# Fitting two helices to a winged helix protein

How do you grip a surface where greasy side chains sit among charged ones? A binder has to cover the leucines, isoleucines and aromatic rings without stranding nearby glutamates and lysines away from water. That is the problem posed by this site on a winged helix DNA-binding domain-containing protein from Methanococcus maripaludis.

Target sequence: MLIETLGKKHVREILDLLNFHERVYFGEICEHVAINKGNLSKILNLLVSFKILKKEEEEEGKKLNKTYYSLTDFGKEAYSLYDIEKEIENKYSFE

Starting minibinder, with 63 residues: SSEEYREIREAIEAYKRRIRRLIRLTREMDGDEDGEEIIRDLEDHLEYLDELEEEVEREEEQQ

Computed backbone of the complex, before any changes:
């Protein structure tokens, strides 16, 4: 459920960070978002499966790769829904 | 006021335009089962927004 996934608190925080920076490595995302690494990994993989993010692995010397995430063009368009959704909520009271 | 209801309807229409653009982008990437699920979810959301627009119109008529 793409729209439902965008409505989750941690997702908005992750996408805010990735909209501000062109790409961010996993460890840095984990530091900025108050979420454990296991749950962060699951959310990021879900966002990749929805085509919102793309994932890049880069070799660091001769050791394990660092994993980086960035918004796709589709992801940037989906991210733009937050501003409009907030505008509707500010102007329309659901009762 | 009628200006407030107009602004709400305009915001809903802008949201629908973004949803339609997302559908178009998904179709351009084309052909897999993930894309079909995304389009179905987005189309369901367009139906919700249509219902929301109707609710806003009903509330304005009751002013």
């Amino acid at each position: 459920m793409l729209i439902e996934t965008l409505g989750k608190k941690h997702v908005r925080e992750i996408l805010d960070l990735l909209n501000f920076h062109e790409r961010v490595y996993f460890g840095e995302i984990c530091e900025h978002v108050a979420i454990n690494k296991g749950n962060l990994s699951k959310i990021l993989n879900l966002l990749v499966s929805f085509k919102i993010l793309k994932k890049e692995e880069e070799e660091e010397g001769k050791k394990l790769n660092k994993t980086y995430y960035s918004l796709t063009d589709f992801g940037k368009e989906a991210y733009s829904l937050y501003d409009i959704e907030k505008e509707i909520e500010n102007k329309y009271s659901f009762e | 006021s009628s200006e407030e209801y107009r602004e709400i309807r305009e915001a809903i229409e802008a949201y629908k335009r973004r949803i339609r653009r997302l559908i178009r982008l998904t179709r351009e990437m084309d052909g897999d089962e993930d894309g079909e699920e995304i389009i179905r979810d987005l189309e369901d959301h367009l139906e919700y927004l249509d219902e929301l627009e109707e609710e806003v119109e009903r509330e304005e008529e009751q002013q």

All structures and binding effects here come from computation, not measurement. Each design mutates the best design so far, initially the starting binder, and residues in headings are always the binder's.

## Arg18 to Ile, Thr26 to His

In the first helix, Arg18 hydrogen-bonds to target Ser80 and rests on Leu81 and Ile84, while Thr26 grazes target Phe74. Carrying both mutations, the binder is about unchanged in predicted binding, so neither is kept. Ile18 retains the greasy contacts without the hydrogen bond, and His26 settles against Phe74, perhaps offsetting that loss.

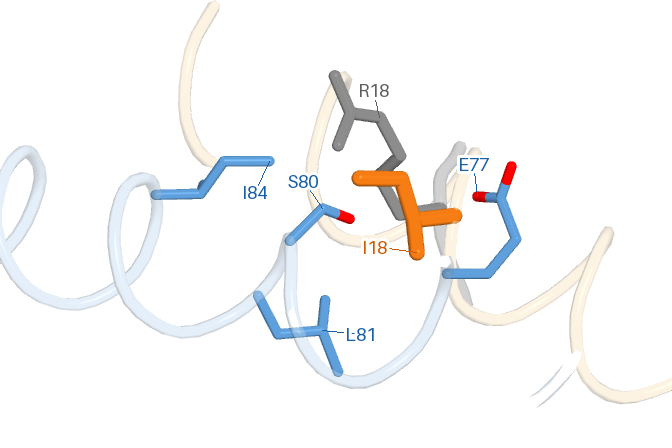
Arg18 to Ile (old side chain gray, new orange), with target Glu77, Ser80, Leu81 and Ile84 in blue. The close-ups each come from a single predicted structure, whose polar contacts are dashed; the text follows the consensus of the predictions, so the two can differ.

## Ala11 to Phe, Leu25 to Pro

Ala11 touches target Glu87 and Ile88, and Leu25 touches target Phe74 and Glu77. This variant shows poorer predicted binding and is dropped. It has no reliable bound structure, but proline probably disrupts the first helix.

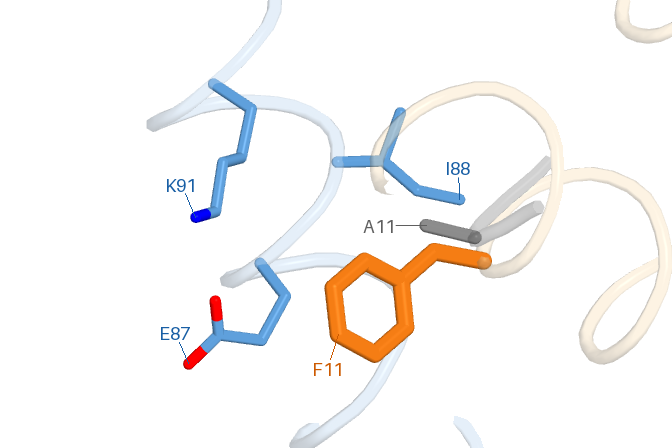
Ala11 to Phe beside target Glu87, Ile88 and Lys91.

## Arg21 to Trp, Glu37 to Trp

Arg21 forms a salt bridge with target Glu77, while Glu37, in the second helix, brushes target Met1. Against the target, this variant is predicted to perform worse than the starting binder. Its placement is uncertain, though tryptophan cannot replace the charge pair.

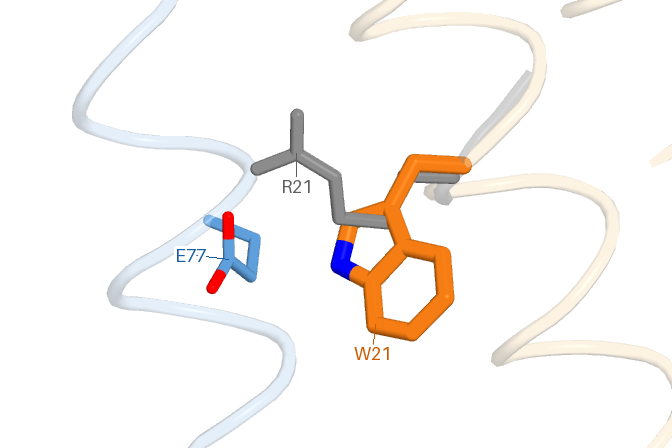
Arg21 to Trp beside target Glu77.

## Ile12 to Phe, Tyr15 to Ser, Leu25 to Phe, Glu59 to Leu

Tyr15 spans target Leu81, Ile84, Glu85 and Ile88, the last shared with binder Ile12. Leu25 meets target Phe74 and Glu77, and Glu59 hydrogen-bonds to target Tyr92. Provided these mutations are present, the binder's hold is expected to loosen. No dependable arrangement emerges, and losing the broad Tyr15 ring is one possible cause.

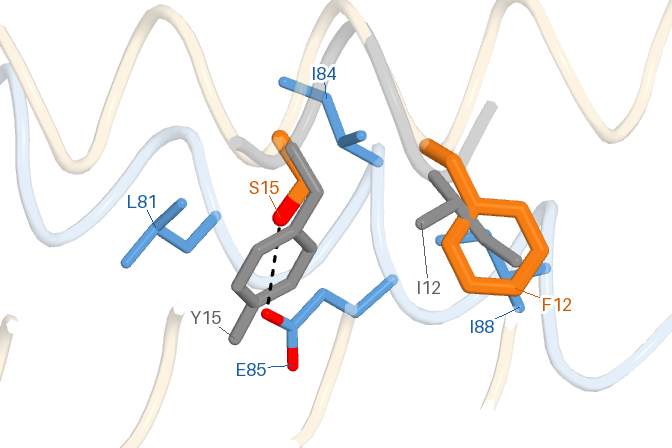
Tyr15 to Ser and Ile12 to Phe near target Leu81, Ile84, Glu85 and Ile88.

## Ile8 to Tyr, Leu25 to Ile, Asp41 to Met, Leu52 to Tyr

Ile8 and Leu52 both contact target Tyr92, Leu25 lies against target Phe74, and Asp41 hydrogen-bonds to the backbone of target Leu2 and Ile3. Here's what these mutations do: they lower predicted affinity. The new contacts are unresolved, but methionine is a poor substitute for a hydrogen-bonding carboxylate.

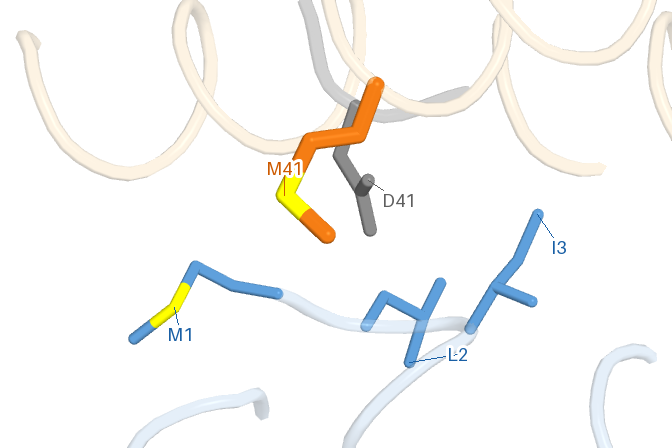
Asp41 to Met beside target Met1, Leu2 and Ile3.

## Arg18 to Lys, Gly35 to Asn

Still in the starting binder, Arg18 contacts target Ser80, Leu81 and Ile84, and Gly35 skims target Lys51. Put simply, this pair makes the modelled binder stick more tightly, giving a new best design so far. Lys18 keeps arginine's contacts and adds a salt bridge to target Glu77, a plausible contributor since Asn35 hardly engages.

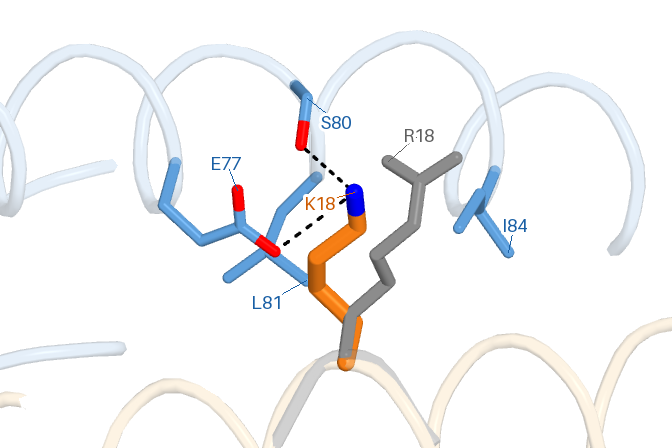
Arg18 to Lys among target Glu77, Ser80, Leu81 and Ile84.

## Ile8 to Leu, Lys18 to Glu, Leu22 to Tyr, Ile38 to Glu

Ile8 meets target Lys91 and Tyr92, and Lys18 pairs with target Glu77. Leu22 covers target Phe74, Glu77 and Ala78, and Ile38 touches target Phe50 and Lys51. Carrying these mutations, the binder is greatly impaired in predicted binding. It cannot be placed reliably, but Glu18 may repel Glu77, and Tyr22 may be too bulky.

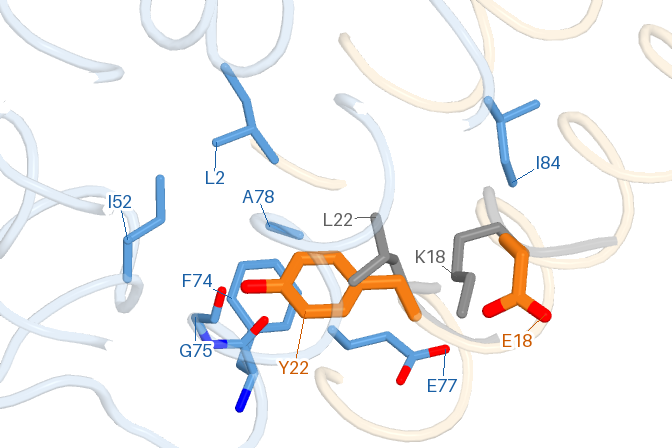
Lys18 to Glu and Leu22 to Tyr, overlaid on the earlier design's pose near target Phe74, Glu77 and Ala78.

## Ile19 to Arg, Leu22 to Phe, Leu25 to Met, Asn35 to Val

Ile19 rests on target Leu81, Leu22 on Phe74, Glu77 and Ala78, and Leu25 on Glu77, while Asn35 grazes target Lys51. This variant shows far poorer predicted binding and is discarded. With no trustworthy structure, a buried charge at 19 and crowding at 22 are only suspects.

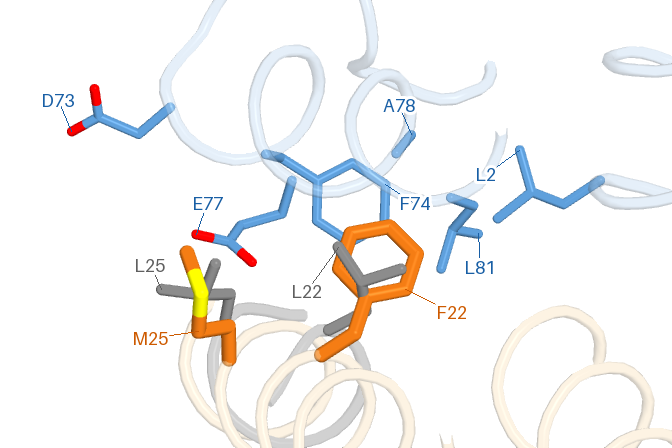
Leu22 to Phe and Leu25 to Met near target Phe74, Glu77, Ala78 and Leu81.

## Ala11 to Leu, Asp34 to Ile

Ala11 sits against target Glu87 and Ile88, and Asp34 scarcely reaches target Ser49 and Lys51. Against the target, this variant is predicted to outperform the best design so far, and replaces it. Leu11 extends to target Lys91, while Ile34 stays peripheral. Binder Asn35 gains a hydrogen bond to Lys51 as binder Ile38 leaves it. Fuller packing and the new bond may both help.

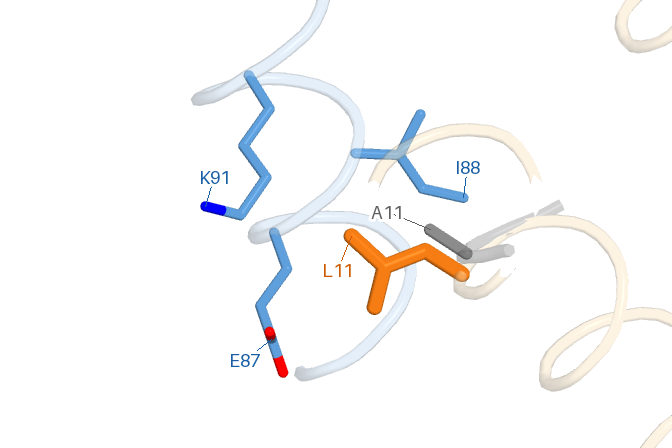
Ala11 to Leu beside target Glu87, Ile88 and Lys91.

## Asn35 to Gly, Asp41 to Gln

Asn35 hydrogen-bonds to target Lys51, and Asp41 to the backbone of target Leu2 and Ile3. Provided both mutations are present, the binder's hold is expected to loosen sharply. The bonds to Lys51 and Ile3 vanish, as does binder Lys18's salt bridge. Aspartate's charge probably suits the exposed backbone NH groups at the start of a target helix better than neutral glutamine does.

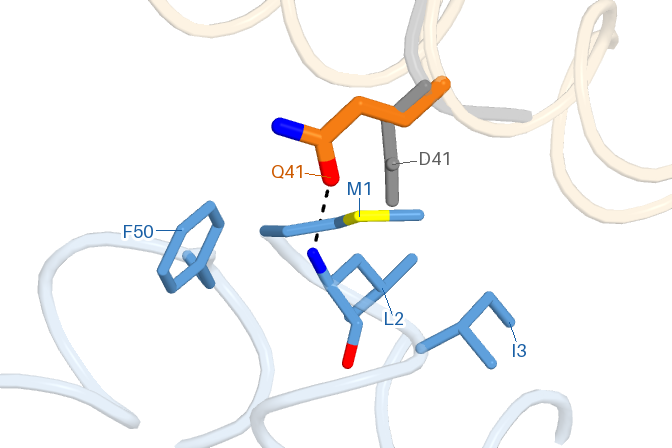
Asp41 to Gln beside target Met1, Leu2, Ile3 and Phe50.

## Glu4 to Arg, Ala14 to Glu, His45 to Arg

Glu4 has no lasting partner, Ala14 brushes target Ile84, and His45 leans on target Ile3. Here's what this trio does: it raises computed affinity, and is carried forward. Arg4 hydrogen-bonds to the backbone of target Lys91, Glu14 rests on Ile84, and Arg45 adds a salt bridge to target Glu85. The arginines' reach and charge may suit this acidic neighbourhood.

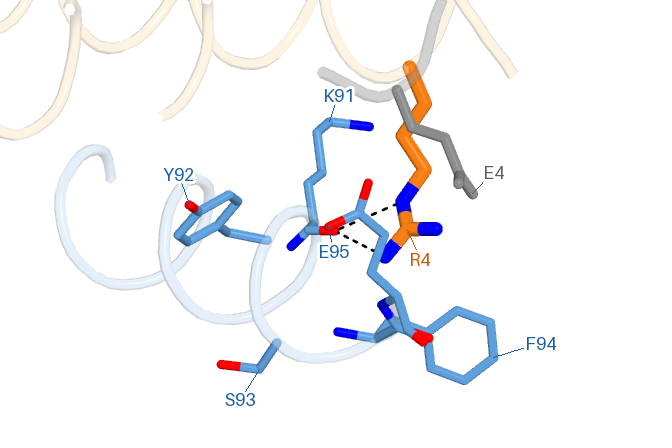
Glu4 to Arg beside target residues Lys91 through Glu95.

## Ile12 to Arg, Glu14 to Leu, Tyr15 to His

Ile12 now only grazes target Ile88, Glu14 touches target Ile84, and Tyr15 spans target Leu81, Ile84, Glu85 and Ile88. Put simply, these mutations make the modelled binder stick far less tightly. Arg12 and Leu14 match their predecessors' contacts, but His15 loses Leu81 and Ile88, suggesting poorer hydrophobic coverage.

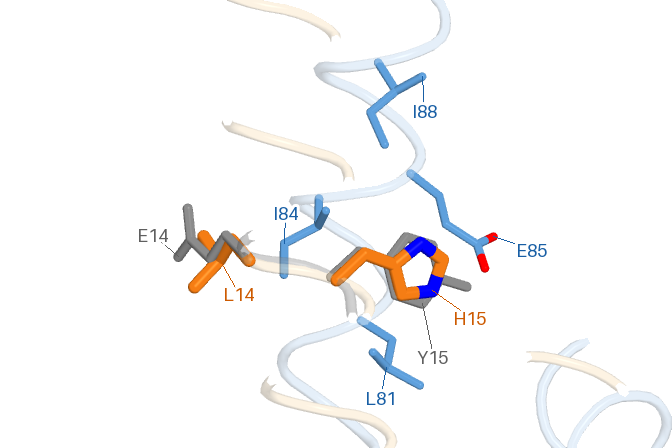
Tyr15 to His and Glu14 to Leu near target Leu81, Ile84, Glu85 and Ile88.

## Tyr15 to His, Leu25 to Phe

Tyr15 covers that same patch, and Leu25 meets target Phe74. Carrying this pair, the binder is severely impaired in predicted binding. His15 keeps the hydrophobic partners and hydrogen-bonds to target Glu85, and Phe25 adds target Asp73, so their contacts don't explain the drop. Histidine may simply be too small and polar, though it is never tested alone.

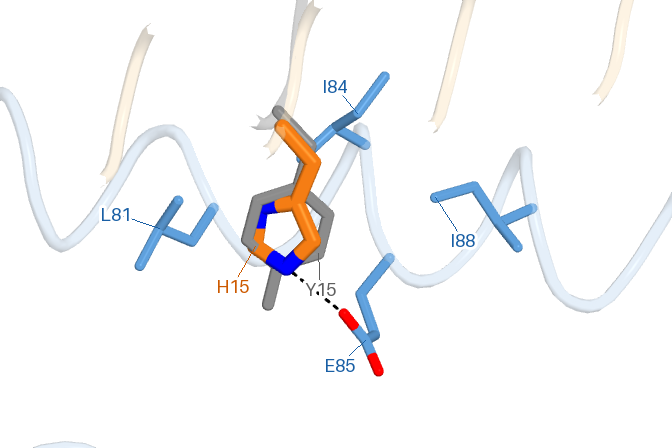
Tyr15 to His against target Leu81, Ile84, Glu85 and Ile88.

## Leu11 to Gly, Glu55 to Asp

Leu11 contacts target Ile84, Glu87, Ile88 and Lys91, while Glu55 skims target Tyr92. This variant shows poorer predicted binding and is set aside. Asp55 remains marginal, and Gly11 hardly reaches the target, probably costing both packing and helix stability.

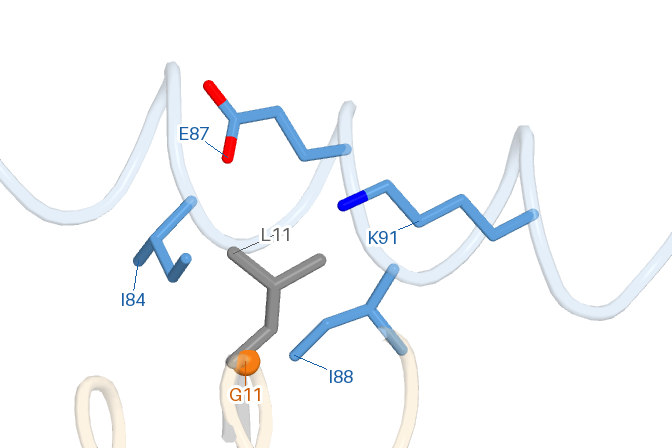
Leu11 to Gly beside target Ile84, Glu87, Ile88 and Lys91.

## Glu14 to Arg, Tyr15 to Arg, Leu42 to Ala

Glu14 and Tyr15 lie on the patch around target Ile84, and Leu42 touches target Leu2. Against the target, this variant is predicted to perform far worse than the best design so far. Its bound geometry is unclear, but removing two large packing side chains is a likely cause.

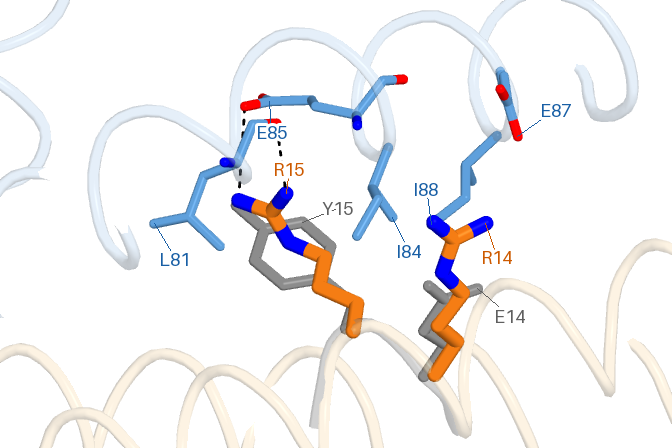
Tyr15 to Arg and Glu14 to Arg near target Leu81, Ile84, Glu85 and Ile88.

## Leu25 to Met, Asp44 to Arg

Leu25 rests on target Phe74, and Asp44 makes no consistent contact. Provided both mutations are present, the binder's hold is expected to tighten, so both stay. Met25 reaches target Asp73 as well as Phe74, while Arg44 only brushes target Met1. Extra packing or a more favorable charge could be responsible.

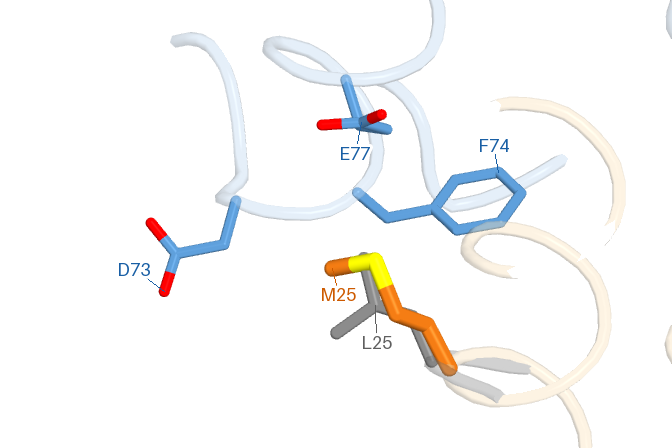
Leu25 to Met beside target Asp73, Phe74 and Glu77.

## Ile8 to Val, Leu22 to Met, Thr26 to Leu, Ile38 to Asn

Ile8 meets target Lys91 and Tyr92, and Leu22 covers target Phe74, Glu77, Ala78 and Leu81. Thr26 grazes Phe74, and Ile38 touches target Phe50. Here's what these mutations do: they raise predicted affinity, and all are kept. Val8 and Met22 preserve the old contacts, Leu26 settles onto Phe74, and Asn38 adds a hydrogen bond to the backbone of target Leu2. The last two plausibly help, but neither is isolated.

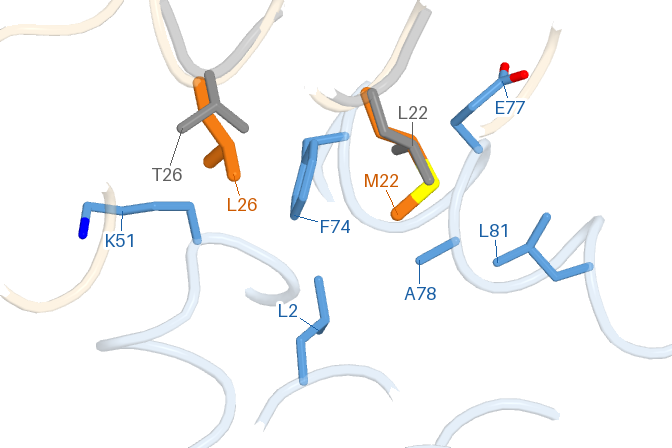
Leu22 to Met and Thr26 to Leu near target Phe74, Glu77, Ala78 and Leu81.

## What this target wants

That last design is the best overall, with far better predicted binding than the start.

Final sequence: SSERYREVRELIEEYKRKIRRMIRMLREMDGDEINEENIRDLERRLEYLDELEEEVEREEEQQ

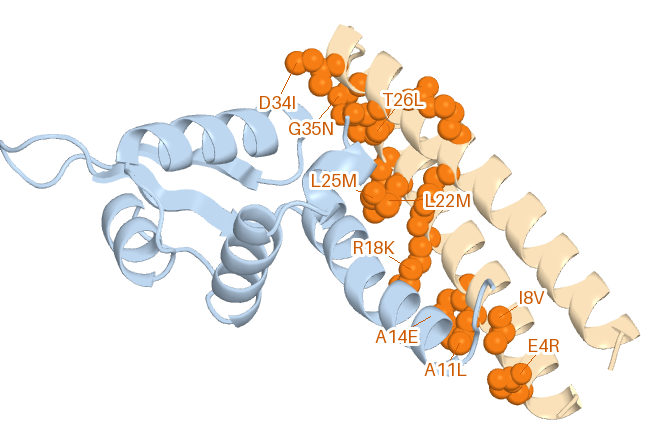
The final complex, target pale blue and binder pale orange, with side chains that differ from the start as orange spheres.

The predictions favor a hydrophobic stripe along the binder's first helix: leucine at 11 and tyrosine at 15 around target Ile84, isoleucine at 19 on target Leu81, and methionines at 22 and 25 with leucine at 26 around target Phe74.

Beside that stripe, they favor matched polar partners. Positive side chains at binder positions 18, 21 and 45 pair with target Glu77 or Glu85. Binder Asn38 and Asp41 hydrogen-bond to the target's N-terminal backbone, and binder Asn35 to target Lys51.

Because mutations arrive in groups, single-position lessons remain inferences. Still, the predictions argue against replacing binder Tyr15 or Asp41, placing aromatic rings at 22, reversing the charge at 18, or interrupting the first helix with glycine or proline.